User: How can a nanobody grip a surface where alanine, proline and glycine offer only shallow packing, while the neighbouring arginines, acids and aromatic rings each call for different chemistry? The target is a TfoX N-terminal domain-containing protein from Actinomycetes.

Target sequence: MAYDEVLADRITERLAPRGVTAKKMFAGLTFLWQDNAMANLYDEGLMVRVGPDRMTDALARPGAKPVIMRGTPQNGWVLLDEEILDDDVLDYWLEWAFDVTCDLPPKKPRTKGTKTK

Starting nanobody: EVQLLESGGGEVQPGGSLRLSCAASGFTFSEYAMSWYRQAPGKQREWVSTIVENGEAFYAESVKGRFTISRDNAKNTLYLQMSSLRAEDTAVYYCATDLSSRRRRSGRSKFYWGQGTLVTVKP

The two are predicted to dock like this:
Amino acid sequence: MAYDEVLADRITERLAPRGVTAKKMFAGLTFLWQDNAMANLYDEGLMVRVGPDRMTDALARPGAKPVIMRGTPQNGWVLLDEEILDDDVLDYWLEWAFDVTCDLPPKKPRTKGTKTK
Amino acid sequence: EVQLLESGGGEVQPGGSLRLSCAASGFTFSEYAMSWYRQAPGKQREWVSTIVENGEAFYAESVKGRFTISRDNAKNTLYLQMSSLRAEDTAVYYCATDLSSRRRRSGRSKFYWGQGTLVTVKP
């Protein structure tokens, strides 16, 4: 199990009614609005999209940390430890992530590994 | 003029089944996620299930395996098939949609729900 399923359920109940879908990825669960990722849940915590223009504001908030993936900083994202995610904190960050992601252009779903080739 | 009209509620024995319906009008039904919520007496509203426009369905843990959400876009109708009903499922059930999900957010929500249909699971 690569992520906390109870936390995944808490996120789903908040986001699914807004039309957000979820996709299992390599080691986690990605939440998408019109195929743009807004949050990623891993065993290390919850990554949320805050946007590159608001990184300073986001990192100033308690418990928000930079996301480092394979040694590379991920601009526009913060990592939140599960231990800080009571209902109010979770609502705050998911609303931020949803608002930022809604301003992005919709993406087409990625097509991968078709057998017709 | 968004309208959501629930039906199909009633009294049922524990372990029984009911099928709820929601007739929708006033918006392009096929373009939006549709949800069921419920509210038991003295409790806060509780999310039950959502089906998104592509047909993907999501459920609260308390109803997984017992409830099935579906939609018929040709009839602008949302359904909830409930089975293995328990006393804790007694509630007014509401059909709902968030129309803001199709446009850029400006801080305003267009969340709608209907008048509800009562489901009573009797001892």

Model: It has to fit the nonpolar surface closely and supply partners for any polar groups it takes out of water. Every structure and binding effect here comes from computation, not measurement. Numbering runs sequentially along each chain, without an antibody scheme.

User: Binder V52, in CDR2, rests against target G19 and T21. What would you anticipate for binding from V52L?

Model: A large predicted decline, with no reliable pose for the complex. Leucine is just as nonpolar but reaches farther, so it may crowd this target loop. The starting design remains the running best.

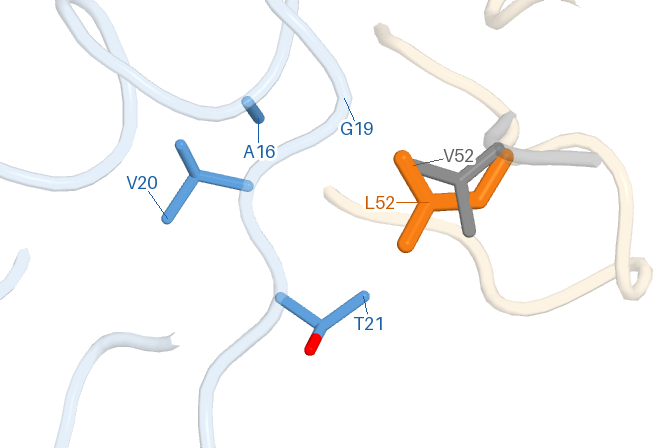
V52L is overlaid on the earlier pose, with the old side chain gray, the new one orange, and target A16, G19, V20 and T21 blue. Dashes in these pictures mark polar contacts in a single prediction; the text follows the consensus of the predictions, so the two can differ.

User: Binder F111, in CDR3, has no consistent contact with the target. Does the F111L design hold on more tightly?

Model: The predictions say yes, and it becomes the running best. L111 makes no consistent contact either, and binder W47 loses its packing against target P17. The contacts don't explain the gain, though a smaller side chain might let CDR3 settle differently.

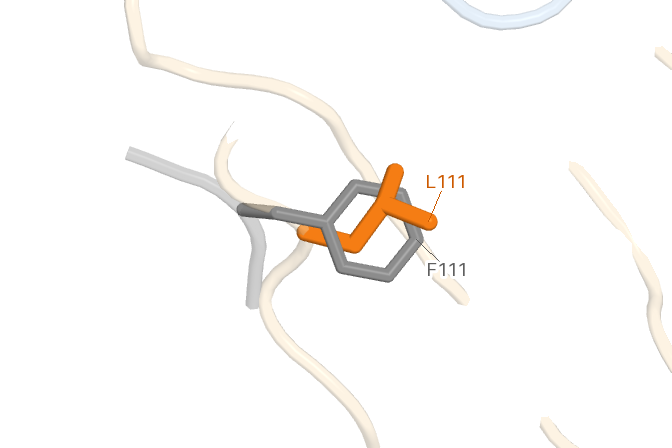
F111L is shown with no target residue near enough to draw.

User: Binder A33, in CDR1, just grazes target A16, P17 and G19. With F111L carried forward, could A33V cost some grip?

Model: Yes, the predicted grip loosens sharply, and the change is dropped. No dependable pose emerges. Valine's extra methyl groups may be hard to accommodate in the interface as it stands.

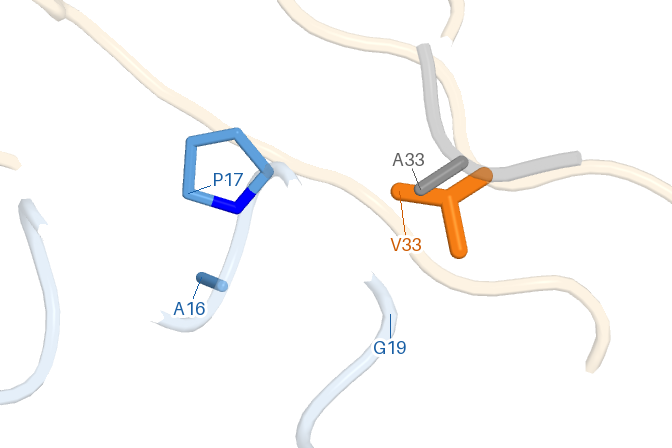
A33V appears beside target A16, P17 and G19.

User: Does A33Y, replacing that same lightly touching alanine, reduce affinity?

Model: Yes, computed affinity falls steeply, again without a trustworthy pose. The bulky ring probably lacks room so close to the target backbone. The running best keeps alanine.

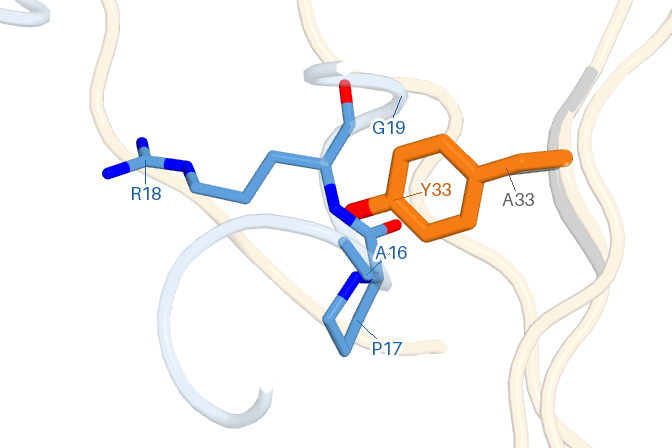
A33Y is overlaid on the earlier pose near target A16, P17, R18 and G19.

User: Binder F58, in CDR2, lies against target T12, A16 and T21. Rate F58L as positive, negative or null for affinity.

Model: Positive, by prediction, so F58L joins F111L in the running best. Leucine keeps the same partners. Binder W47, in the framework, gains packing against target T12, A16 and P17, while binder T50 loses P17. Trimming the ring plausibly lets the tryptophan lie closer along the target helix.

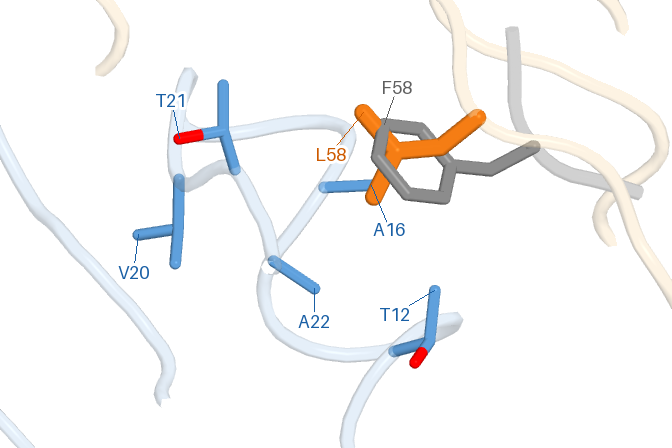
F58L appears with target T12, A16, V20, T21 and A22.

User: Besides that leucine, binder E53 in CDR2 brushes target Q34, and binder R102 in CDR3 brushes target W33. Does E53D+L58S+R102T gain or lose affinity?

Model: It loses predicted affinity and is set aside. The pose shifts: D53 has no lasting contact, S58 only skims target T12 and A16, and T102 skims target W33 and Q34. Losing leucine's nonpolar packing is a plausible cause, but the three changes can't be separated.

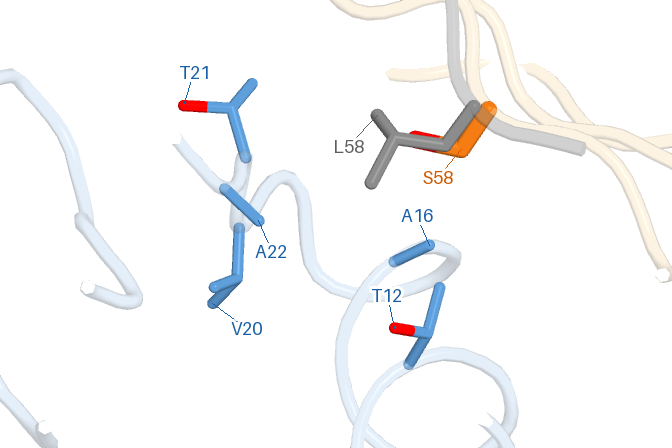
L58S appears with target T12, A16, V20, T21 and A22.

User: Binder A33 still grazes target A16, P17 and G19. What would you expect from A33V now that L58 is present?

Model: A large computed decline, so the running best stands. V33 packs against target G19, and binder framework Y37 reaches target P17, but binder S100 in CDR3 loses its hydrogen bond to target R18. The added packing may not repay that loss here.

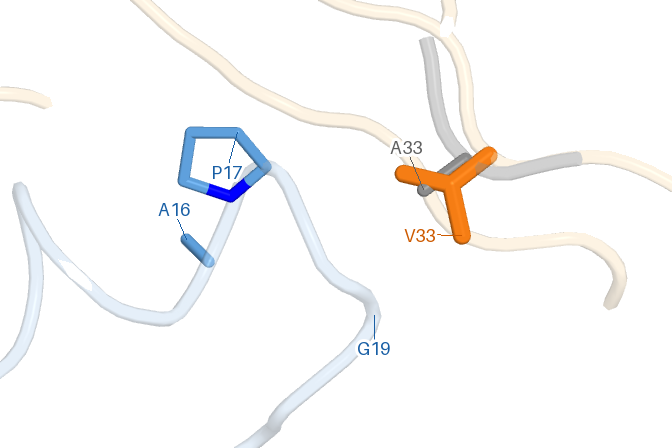
A33V is shown in the L58 background with target A16, P17 and G19.

User: In the running best, binder L111 lightly touches target P17. Does L111V give a tighter hold?

Model: Seemingly not; the modelled hold is far looser, and leucine stays. V111 has no regular target contact. Binder Y37 and T50 gain packing against P17, yet the bond from binder S100 to target R18 disappears again. Valine branches next to the backbone, which could reshape CDR3.

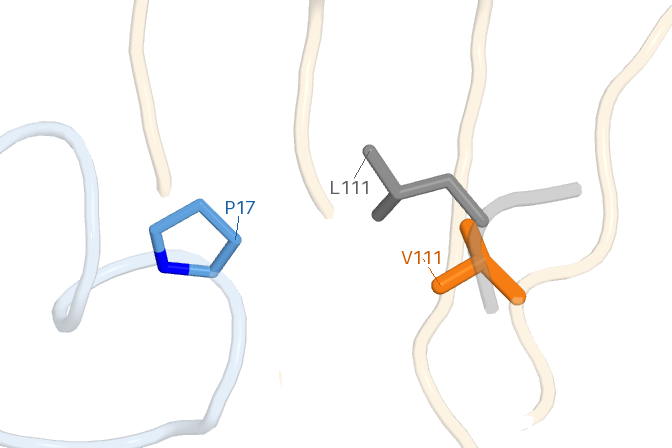
L111V appears beside target P17.

User: Binder S109, in CDR3, only just reaches target R18. Could S109T weaken the grip?

Model: Yes, the predicted grip weakens greatly, so serine stays. T109 hydrogen-bonds to R18, and binder R104 gains a salt bridge with target D103, but binder S100 loses its bond to R18. Threonine may rearrange the loop around that arginine, so new polar contacts need not mean a net gain.

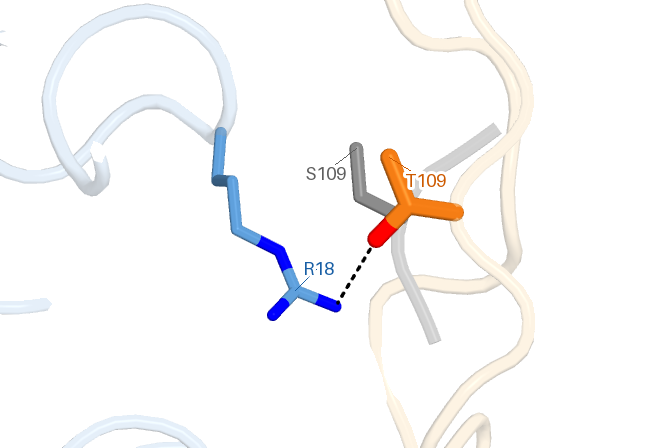
S109T appears beside target R18.

User: Binder S100 itself hydrogen-bonds to target R18 and sits against target F98. Does S100K lower affinity?

Model: Yes, expected affinity drops a long way, and the change is discarded. K100 makes no stable contact, and binder S101 loses its packing against R18, although binder Y37 gains target P17. A long, positive side chain is probably a poor substitute for a hydroxyl beside arginine.

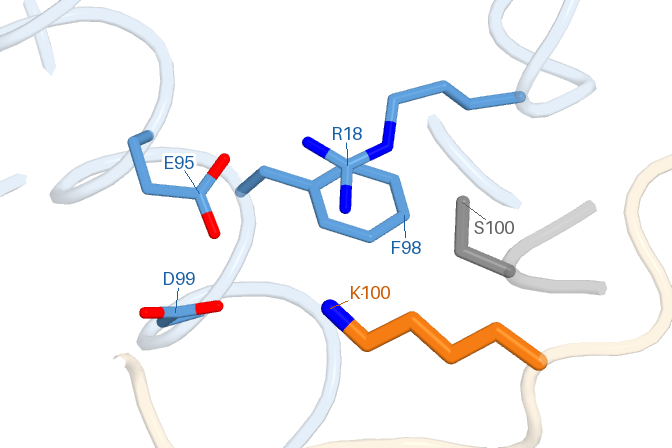
S100K appears with target R18, E95, F98 and D99.

User: Binder R103, in CDR3, has a glancing contact with target Q34. Is R103M positive, negative or null for affinity?

Model: Most likely negative, according to the predictions, so arginine stays. M103 has no persistent target contact. Losing a positive charge near an acidic target may matter, but the contacts alone explain little.

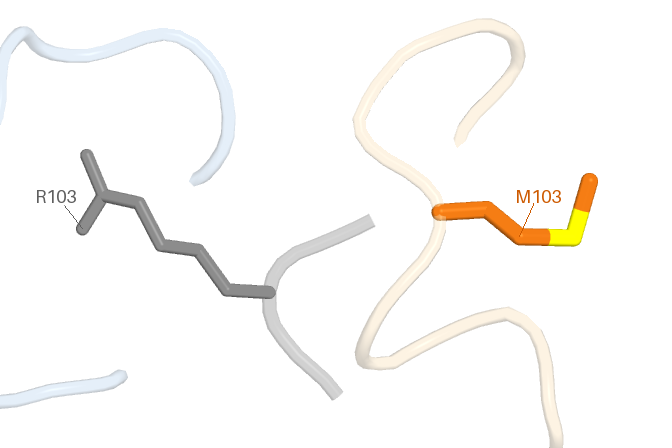
R103M is shown with the old binder overlaid on the new pose and no target residue near enough to draw.

User: Binder E56 in CDR2 leans on target T21, while binder S101 packs against target R18 and binder S109 grazes it. Tell me whether E56D+S101Y+S109Y gains or loses affinity.

Model: It loses a great deal of computed affinity and has no convincing pose, leaving the running best unchanged. Two tyrosines might overcrowd the space around R18, though the shorter acid could contribute too.

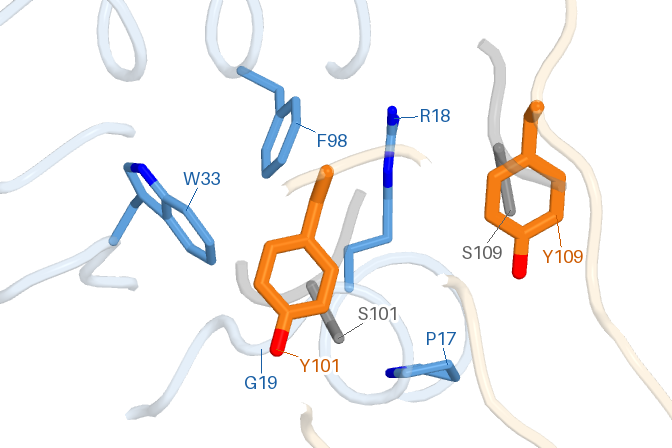
S101Y+S109Y is overlaid on the earlier pose near target P17, R18, G19, W33 and F98.

User: Binder A33 skims target A16, P17 and G19, binder S101 rests on target R18, and binder G107 in CDR3 scarcely meets target E95. What do you anticipate from A33V+S101P+G107I?

Model: A large predicted improvement, and all three enter the running best. I107 packs against target D91, E95 and F98, and its backbone hydrogen-bonds to R18 and E95. V33 packs against P17 and G19, while P101 has no lasting contact. Binder Y37 gains target P17, and binder R102 gains target W33. Against that, binder E61 approaches the like-charged target E5, and binder S100 loses its bond to R18.

That bond therefore seems dispensable when R18 has other partners. Proline may stiffen CDR3 while isoleucine covers the target helix, in an arrangement that accommodates V33. No single change can take the credit, and A33V alone fares badly.

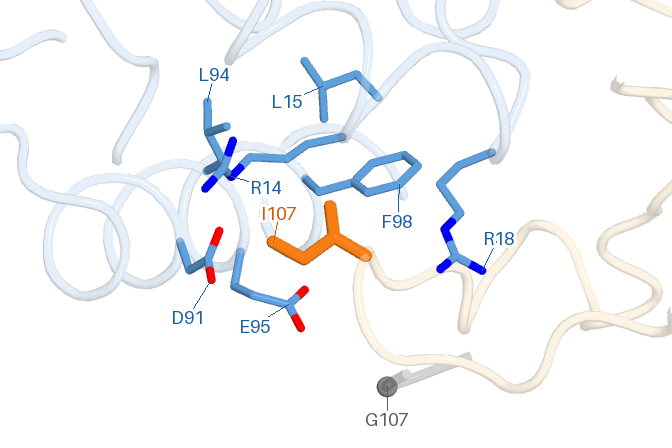
G107I is shown with the old binder overlaid on the new pose, near target R18, D91, L94, E95 and F98.

User: Now binder T50 in CDR2 sits on target A16. In CDR3, D98 packs against target R18 and forms a salt bridge with it, while S109 hydrogen-bonds to it through backbone and side chain. Does T50F+D98Q+S109Q hold more tightly?

Model: Seemingly not; the predicted hold is much weaker, with no reliable pose, and the design is dropped. Phenylalanine may be too large over A16, and the glutamines remove a charge and a compact hydroxyl from around R18. Any of these could be responsible.

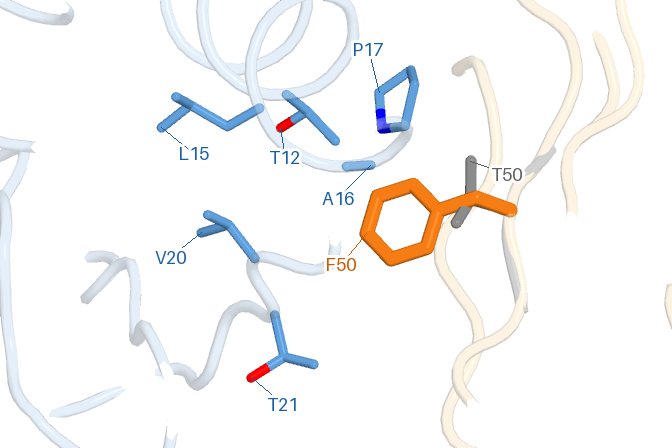
T50F is overlaid on the earlier pose near target T12, L15, A16, P17, V20 and T21.

User: Binder R105, in CDR3, hydrogen-bonds to the backbone of target R18 and lies against R18, W33 and F98. Binder E56 still touches target T21, and binder I107 covers target D91, E95 and F98. Could E56M+R105Q+I107E cost some grip?

Model: Yes, the modelled grip loosens severely, with no credible pose, so none is kept. E107 would put a negative charge beside two target acids, and Q105 would give up arginine's attraction to aromatic rings. Both are plausible costs, and the share of E56M is unknown.

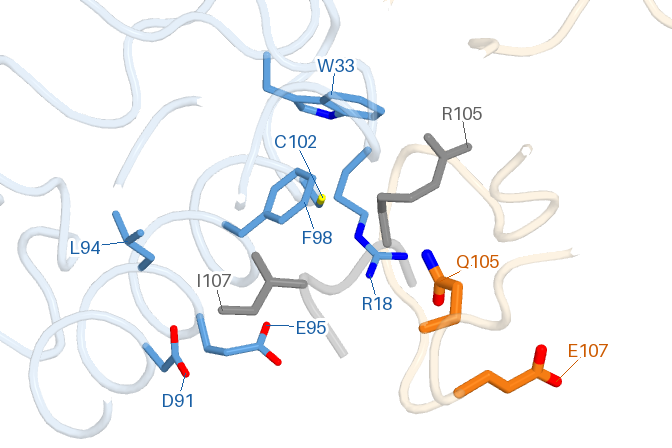
R105Q+I107E is overlaid on the earlier pose near target R18, W33, D91, E95 and F98.

User: Binder R102 rests against target W33. Does R102S reduce affinity?

Model: No, predicted affinity seems steady, and the running best keeps R102. Serine still meets W33, suggesting that this contact doesn't need a long side chain. Binder R105 loses packing against target R18, and binder R108 loses a salt bridge with target E95, at no evident net cost.

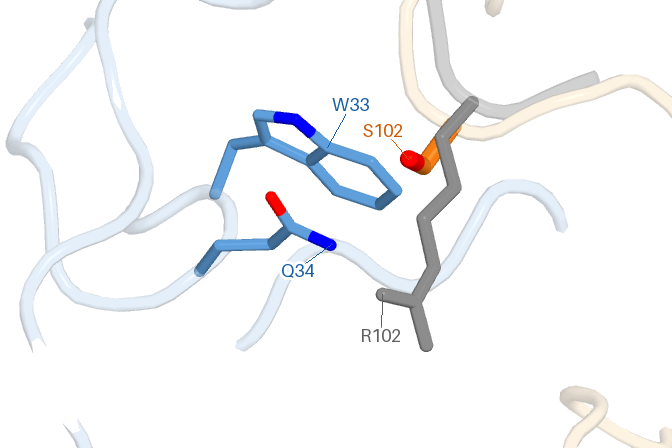
R102S appears with target W33 and Q34.

User: Binder T50 still sits on target A16. How do you rate T50S: positive, negative or null?

Model: Null, as far as the predictions tell, so T50 stays. Serine keeps the A16 contact, binder V33 adds target R18, and binder L58 adds target A22. Threonine's methyl group appears to matter little.

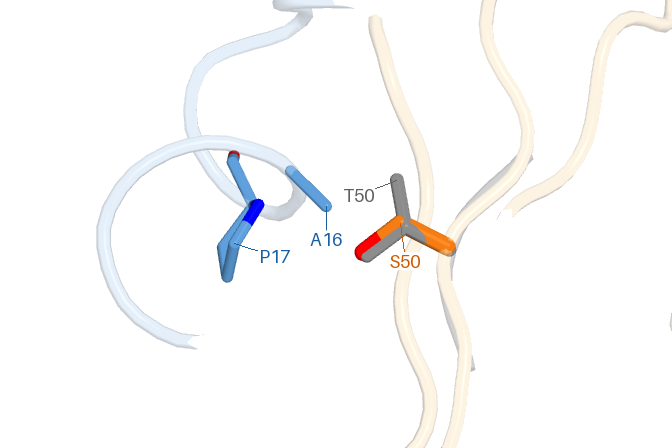
T50S appears with target A16 and P17.

User: Binder K110, in CDR3, makes only faint contact with target R18. Does K110A gain or lose affinity?

Model: It loses computed affinity and isn't kept. A110 has no consistent contact. Binder I107 gains target L94, but binder R105 loses its hydrogen bond and packing with R18, and binder R108 loses its salt bridge with target E95. Lysine may help indirectly, through the loop's shape or charge.

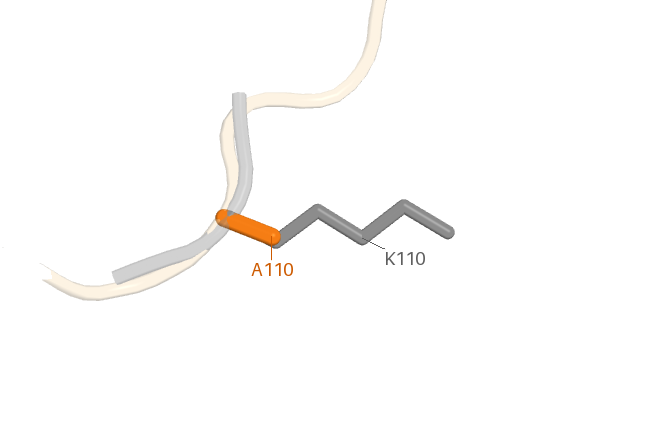
K110A is shown with no target residue near enough to draw.

User: Which design is best overall, and what does this target want from a binder?

Model: The best carries A33V+F58L+S101P+G107I+F111L. It is predicted to bind far better than the start, with a confidently modelled interface.

Final nanobody: EVQLLESGGGEVQPGGSLRLSCAASGFTFSEYVMSWYRQAPGKQREWVSTIVENGEALYAESVKGRFTISRDNAKNTLYLQMSSLRAEDTAVYYCATDLSPRRRRSIRSKLYWGQGTLVTVKP

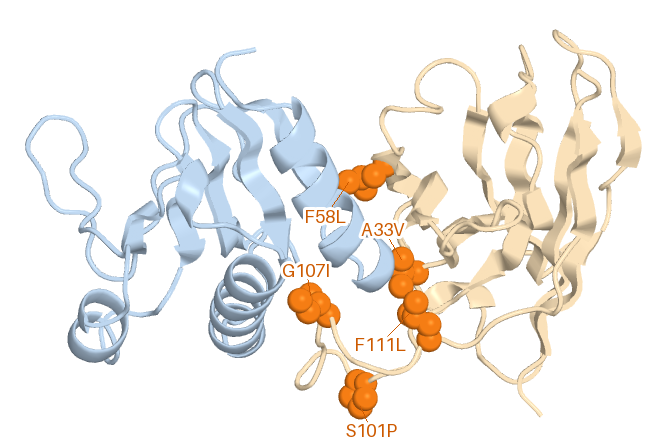
The whole final complex shows the target in pale blue, the binder in pale orange, and the side chains changed from the start as orange spheres.

The predictions favor close, largely nonpolar packing over target T12, A16, P17, G19 and T21, supplied by binder V33, Y37, W47, T50, V52, E56 and L58. Leucine is preferred to phenylalanine at 58 and valine to leucine at 52, while either threonine or serine suits 50. Valine at 33 succeeds only in the company of S101P+G107I.

They also favor a CDR3 that surrounds target R18, with an acid at binder 98, hydrogen bonds from R105, S106, I107 and S109, and leucine at 111. Binder R105 also lies against target W33 and F98, while nonpolar I107 and positive R108 on the binder meet the target helix bearing D91 and E95. Binder 102 tolerates serine, but R103 and K110 are worth keeping despite their sparse contacts.

The predictions argue against tyrosine at binder 33, lysine at 100, threonine at 109 and valine at 111. More tentatively, since these come in combined changes, they discourage serine at 58, large rings at 50, 101 or 109, an acid at 107, and removing the charge at 98 or 105.